User: The target is the Bacillaceae competence protein ComK: MLLKNYFINENTILLTGIHGHHGQLQTLVIETGKTFRVNNTAEQILNNSLKKMGTTLRGALDHAKANLGNMNMCPIKMNSQVGLYLFPSKSPKRPDCVWFSLIHVKGAKGLGKNKTKVLLSHGHSIIVDCTIASFKTKLHRAFKLRKMIAENEHCPITFYLEPKSDKIIRESEQKDLNMLNDDQKDISSGQNEN

The starting nanobody, numbered sequentially, is: QVQLVESGGGSVQAGGSLRLSCAASGSVSSVFSYGWFRQAPGKEREGVAALWPEVSNTYYADSVKGRFTVSLDNAKNTVYLQMNSLKPEDTALYYCAAVDAVPVRPLRPDFYAYWGQGTQVTVSA

Predicted starting complex, target first:
Amino acid sequence: MLLKNYFINENTILLTGIHGHHGQLQTLVIETGKTFRVNNTAEQILNNSLKKMGTTLRGALDHAKANLGNMNMCPIKMNSQVGLYLFPSKSPKRPDCVWFSLIHVKGAKGLGKNKTKVLLSHGHSIIVDCTIASFKTKLHRAFKLRKMIAENEHCPITFYLEPKSDKIIRESEQKDLNMLNDDQKDISSGQNEN
Amino acid sequence: QVQLVESGGGSVQAGGSLRLSCAASGSVSSVFSYGWFRQAPGKEREGVAALWPEVSNTYYADSVKGRFTVSLDNAKNTVYLQMNSLKPEDTALYYCAAVDAVPVRPLRPDFYAYWGQGTQVTVSA
Repeated sequence: MLLKNYFINENTILLTGIHGHHGQLQTLVIETGKTFRVNNTAEQILNNSLKKMGTTLRGALDHAKANLGNMNMCPIKMNSQVGLYLFPSKSPKRPDCVWFSLIHVKGAKGLGKNKTKVLLSHGHSIIVDCTIASFKTKLHRAFKLRKMIAENEHCPITFYLEPKSDKIIRESEQKDLNMLNDDQKDISSGQNEN
Repeated sequence: QVQLVESGGGSVQAGGSLRLSCAASGSVSSVFSYGWFRQAPGKEREGVAALWPEVSNTYYADSVKGRFTVSLDNAKNTVYLQMNSLKPEDTALYYCAAVDAVPVRPLRPDFYAYWGQGTQVTVSA
């Protein structure tokens, strides 16, 4: 199926350029539940999606550079409220550039000869023509951008204000003490997400 | 765990046609891309055509564009390469290949994991 318009969302796993049957540049979109073609370039899809969020692709890139410093192939924030950040596999000007949604990247394996297999949500995968080291660098930049934006947006949800009463013991402090006293060898809780 | 078996090769005069077949078995539902590749004596293996079944996208080398057509019969799990207007330079051993991941370079042989044994195509002047 060929879509005329597409807006990036939390189900978007990746976008990459493809050439249609008549040589026109289109975009392959992989979502968690479906895969299809869009009759726009990846950059047009990014820009159109960012305009819905009150900015542009240029604005998102400038924002990323303000946080990360001057660099090429910057990751971008699409929508921090749902953790939607994207990063490119190579120069976005290249048709074979892949834009990855950070939350859907599950792993990567080097295949030698400057190739990397990227493991994605719902059993999807893609082989890109960059080294595993290069891919890990771009992935790290995206995580760093997310961390810095979370710090800038104030008021993380992860702490409680203590009441002014004389003595209050928080439930989280009790759980921390119990974890320190664990005498089993199998300590780690699963960090896998559904 | 995809097995591929090519057939349909042979000899033909220039201007003729052949249809190659590639029967796929095993974990065929996991395949994202099928490709046809060829290797002439003394040359490197090169991409000829590729097909992404889920989105019905096809790729062709410039040298075969307009003459060759790749297709898939889902019921038979068989990939075809229809070769029309054959030229002597199309003479090669033709391979079917598959991969269970999106290959950003669909005509590059090194992006494919599963390979058939090859079938010879000979085009005489």

All structures and binding effects here are computed predictions, not experimental findings.

What happens with V55->Y and F111->N?

Advisor: Predicted affinity falls sharply. V55 in CDR2 originally nestles against ComK's L28, T35, F36 and R37, while F111 in CDR3 covers target K115, I127 and D129. The variant has no reliable pose, so crowding by tyrosine and loss of the phenylalanine ring are only possible explanations.

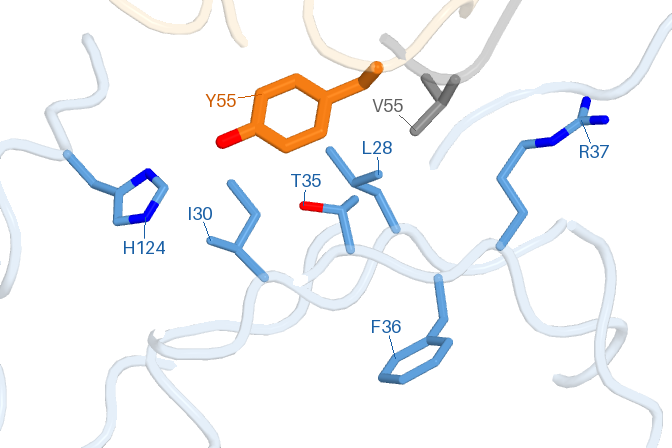
V55->Y near target L28, T35, F36 and R37, with the old side chain gray, the new one orange and target residues blue. The close-ups each come from a single predicted structure, whose polar contacts are dashed; a bond that most other predictions lack is treated as absent in the text.

User: What about V102->W with V104->F?

Advisor: This variant ranks far lower, with no dependable placement. Both CDR3 valines hydrogen-bond backbone to backbone with ComK's strand at S125 to I127 and touch its I126. Large aromatics may not fit this close pairing.

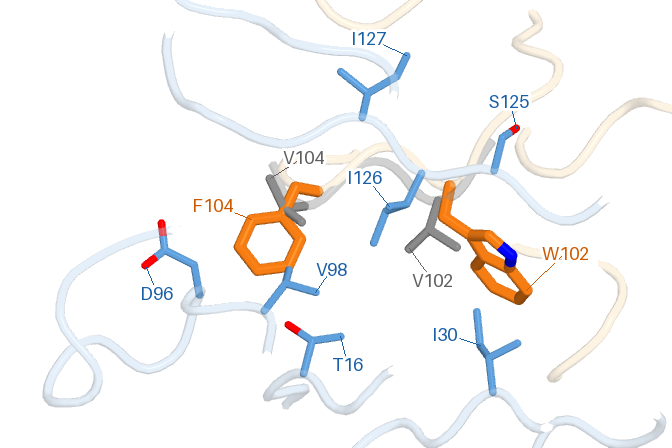
V102->W and V104->F near target I30, V98, I126 and I127.

User: And V102->R with F111->Q?

Advisor: The pair is predicted to be strongly deleterious, and the pose is uncertain. Polar side chains replace hydrophobic ones that contact target I126 and I127, respectively, and either loss could be responsible.

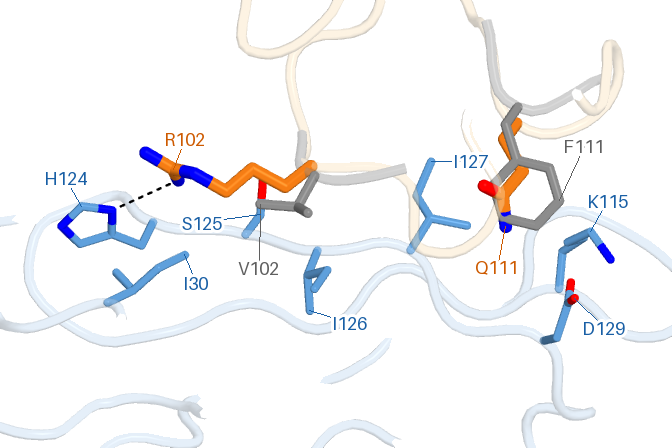
V102->R and F111->Q near target K115, I126 and I127.

User: How do Y59->D and R105->N fare?

Advisor: They are predicted to weaken binding greatly, leaving no trustworthy pose. Y59 in CDR2 only grazes ComK's I18, but R105 in CDR3 forms salt bridges with target D96 and D129. Neutral asparagine cannot replace those, although its effect is not isolated.

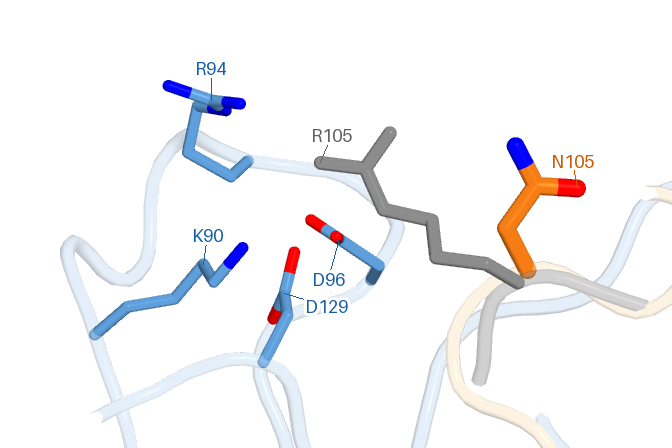
R105->N, laid onto the earlier pose, near target K90, R94, D96 and D129.

User: What if R105->D accompanies F111->V?

Advisor: Predicted affinity drops steeply, and the placement is unresolved. In the original pose, aspartate could suit ComK's nearby K90 and R94 but would face its D96 and D129. Valine also offers less surface than the binder's F111.

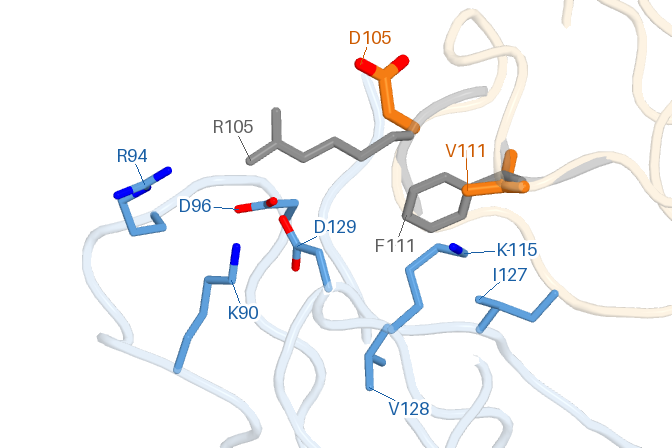
R105->D and F111->V, laid onto the earlier pose, near target D96, K115, I127 and D129.

User: What do S56->D and N57->F do?

Advisor: They are predicted to strengthen binding, making this the best design so far. In CDR2, N57 gives up hydrogen bonds to ComK's H19 backbone and R37, while F57 lies against target I18, H19 and R37. D56 brushes that arginine, where S56 has no steady contact, and the binder's V102 gains target L28. The ring's broader contact plausibly helps, though the mutations come together.

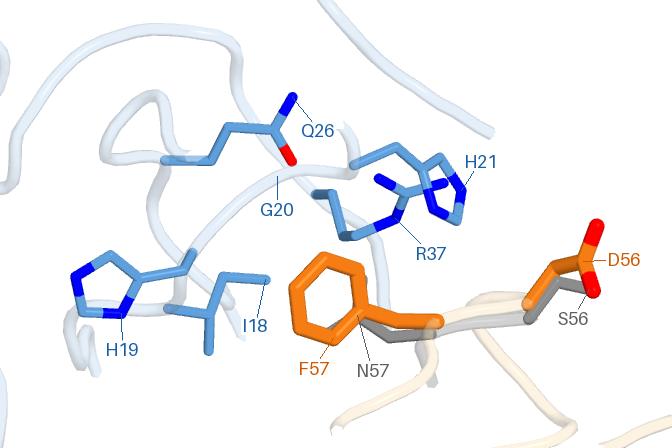
N57->F and S56->D near target I18, H19 and R37.

User: From there, what about F57->Y and A113->E?

Advisor: The variant ranks higher and becomes the best design so far. Y57 keeps the ring contacts and adds a hydrogen bond to ComK's H19 backbone, while the binder's F111 picks up target V128. CDR3 position 113 has no steady contact before or after, so tyrosine's hydroxyl is the likelier, though unproven, cause.

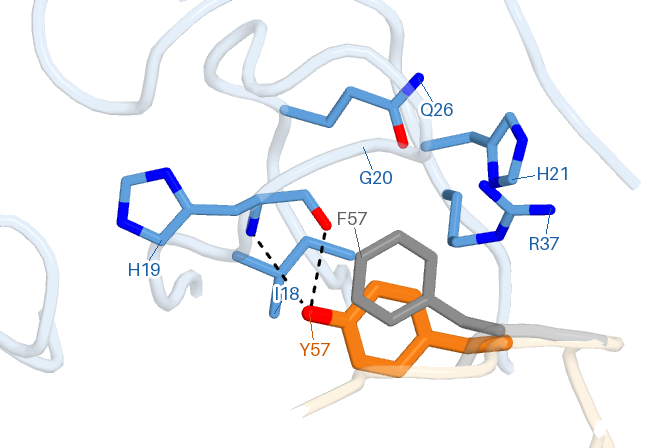
F57->Y near target I18, H19 and R37.

User: How about Y57->N with V102->P?

Advisor: These mutations are predicted to be highly deleterious. N57 still bonds to ComK's H19 backbone but loses the ring contacts. P102 touches target L28, I30 and I126, yet the backbone bonds to S125 and I127 vanish, consistent with proline lacking an amide hydrogen. The binder's E54, D100 and A101 also lose interactions.

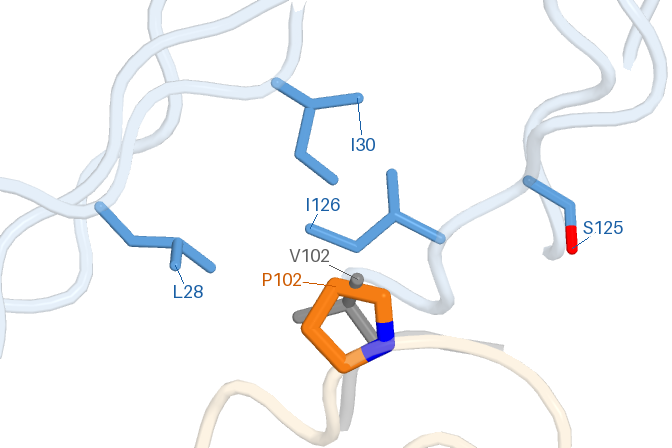
V102->P near target L28, I30, S125 and I126.

User: What comes of E54->A and D100->G?

Advisor: Predicted affinity rises, and both carry forward into the best design so far. CDR2's E54 hydrogen-bonds to ComK's T35, which A54 merely skims. CDR3's D100 forms a salt bridge with target K117, whereas G100 only brushes S125. These contact losses do not explain the gain.

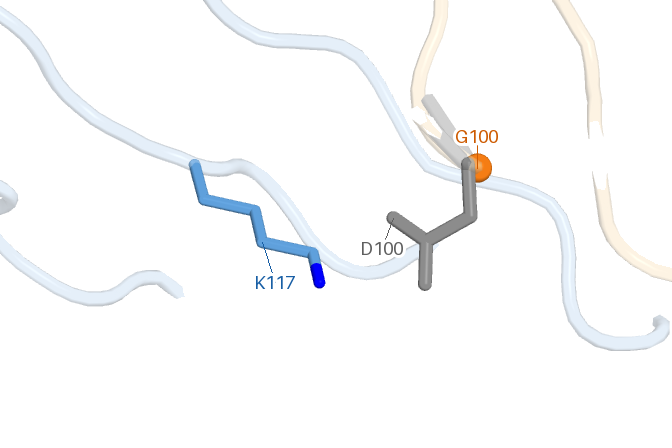
D100->G near target K117.

User: And D56->I with A101->E?

Advisor: The variant ranks much lower and adopts a different pose. Beforehand, D56 makes a backbone hydrogen bond to ComK's R37, and CDR3's A101 sits against target S125, I126 and I127. Now I56 pairs with I127, while E101 forms a salt bridge with R37. Glutamate may fit alanine's site poorly, but either mutation could drive the shift.

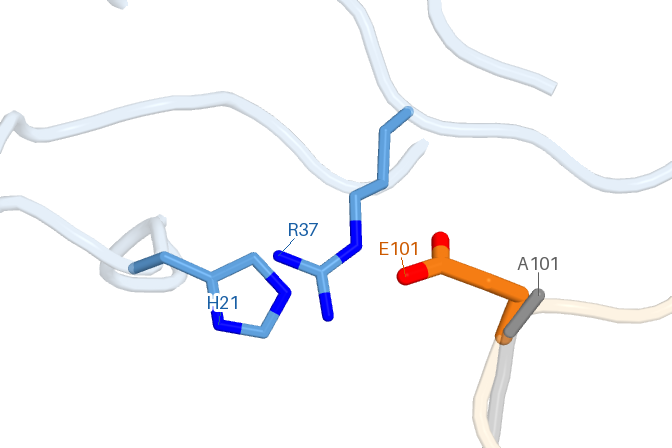
A101->E near target H21 and R37, with the old binder laid onto the new pose.

User: What about A101->S and P103->E?

Advisor: Together they are predicted to weaken binding substantially. S101 adds a hydrogen bond to ComK's S125 but loses I126. In CDR3, E103 gives up proline's light touch on target I127, and the binder's D56, Y57 and V102 lose contacts too. Removing proline may loosen the loop, or serine may be too polar here.

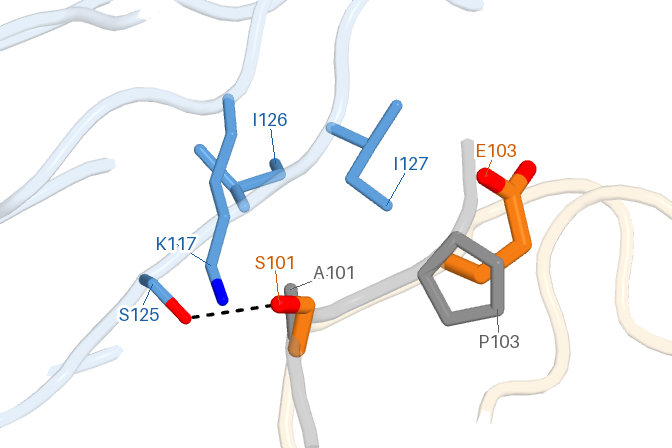
A101->S and P103->E near target S125, I126 and I127.

User: What happens with D56->S and G100->D?

Advisor: The pair is predicted to be neutral, so the best design so far stands. S56 keeps the backbone bond to ComK's R37, and D100 restores the salt bridge with target K117. Neither position seems decisive, unless their effects cancel.

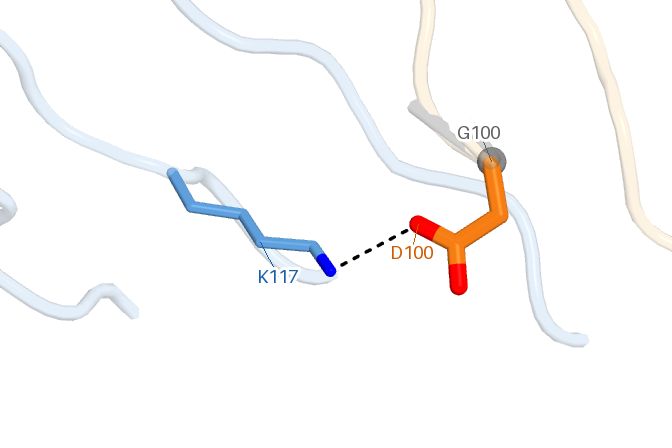
G100->D near target K117.

User: How do Y57->L and V104->T compare?

Advisor: Predicted affinity falls. L57 retains only ComK's I18, losing H19 and R37. T104 preserves valine's contacts with target I126, I127 and V128 and adds a hydrogen bond to the I127 backbone. The binder's F32 and V102 also lose target L28, and D56 loses its bond to R37. The missing tyrosine seems the likelier cause.

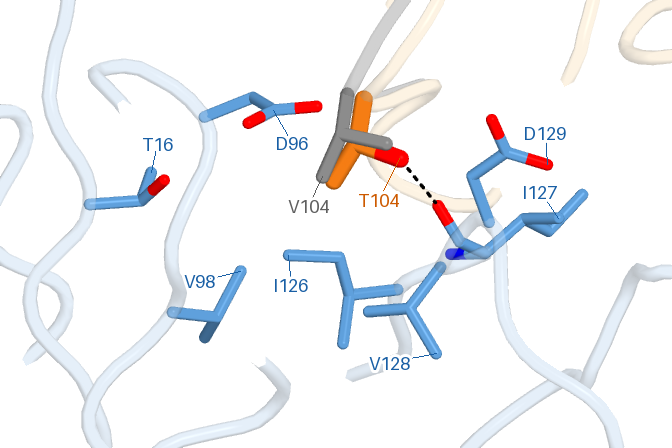
V104->T near target I126, I127 and V128.

User: And A101->H with V104->N?

Advisor: This combination ranks far lower. H101 hydrogen-bonds to ComK's K117 and S125 but loses I126. N104 bonds to target T16 and the D96 backbone and stays paired with I127, but no longer nestles against it. Even with a new salt bridge from the binder's R108 to target D129, polar bonds apparently fail to replace the close hydrophobic fit.

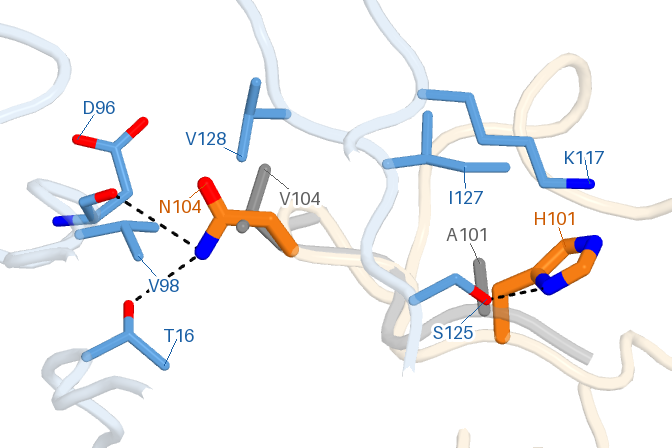
V104->N and A101->H near target T16, D96, K117, S125 and I127.

User: What do F32->Y and Y57->R do?

Advisor: They are predicted to weaken binding severely. In CDR1, Y32 trades phenylalanine's contact with ComK's L28 for a hydrogen bond to its H124. R57 keeps target I18 and the H19 backbone bond but loses the ring's contacts with H19 and R37. Repulsion from R37 may contribute, and the binder's D56, V102 and D110 also lose interactions.

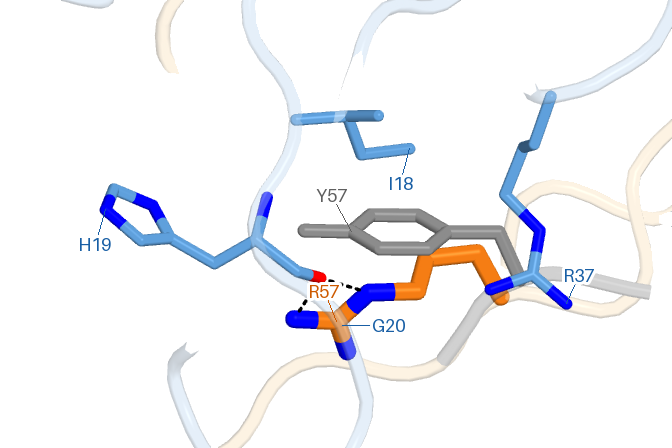
Y57->R near target I18, H19 and R37.

User: Which design is best overall, and what does ComK want from a binder?

Advisor: The best carries E54->A, S56->D, N57->Y, D100->G and A113->E, ranking far higher than the start with a confidently predicted interface: QVQLVESGGGSVQAGGSLRLSCAASGSVSSVFSYGWFRQAPGKEREGVAALWPAVDYTYYADSVKGRFTVSLDNAKNTVYLQMNSLKPEDTALYYCAAVGAVPVRPLRPDFYEYWGQGTQVTVSA

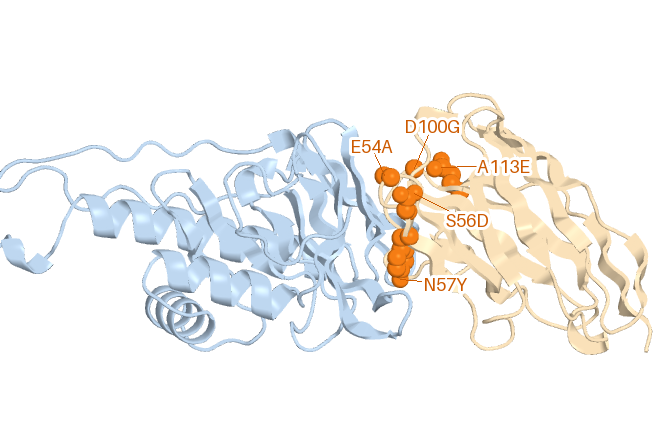
The final complex, with ComK pale blue, the nanobody pale orange and side chains that differ from the start as orange spheres.

The predictions favor an aromatic at binder position 57, preferably tyrosine, which covers target I18, H19 and R37 and bonds to the H19 backbone. Nearby, they retain hydrophobic F32, W52 and V55 around ComK's L28.

In CDR3, they favor compact, nonpolar A101, V102 and V104 along target residues 125 to 128, with backbone pairing and the binder's P103 intact. Beyond these, the binder keeps positive R105 for target D96 and D129, negative D110 for K115, and aromatic F111 over I127. Binder positions 56 and 100 appear more tolerant.

Since every variant pairs two mutations, individual preferences remain inferences. Still, the predictions disfavor bulk or charge along the paired strand, proline at binder position 102, and giving up hydrophobic contact for extra hydrogen bonds.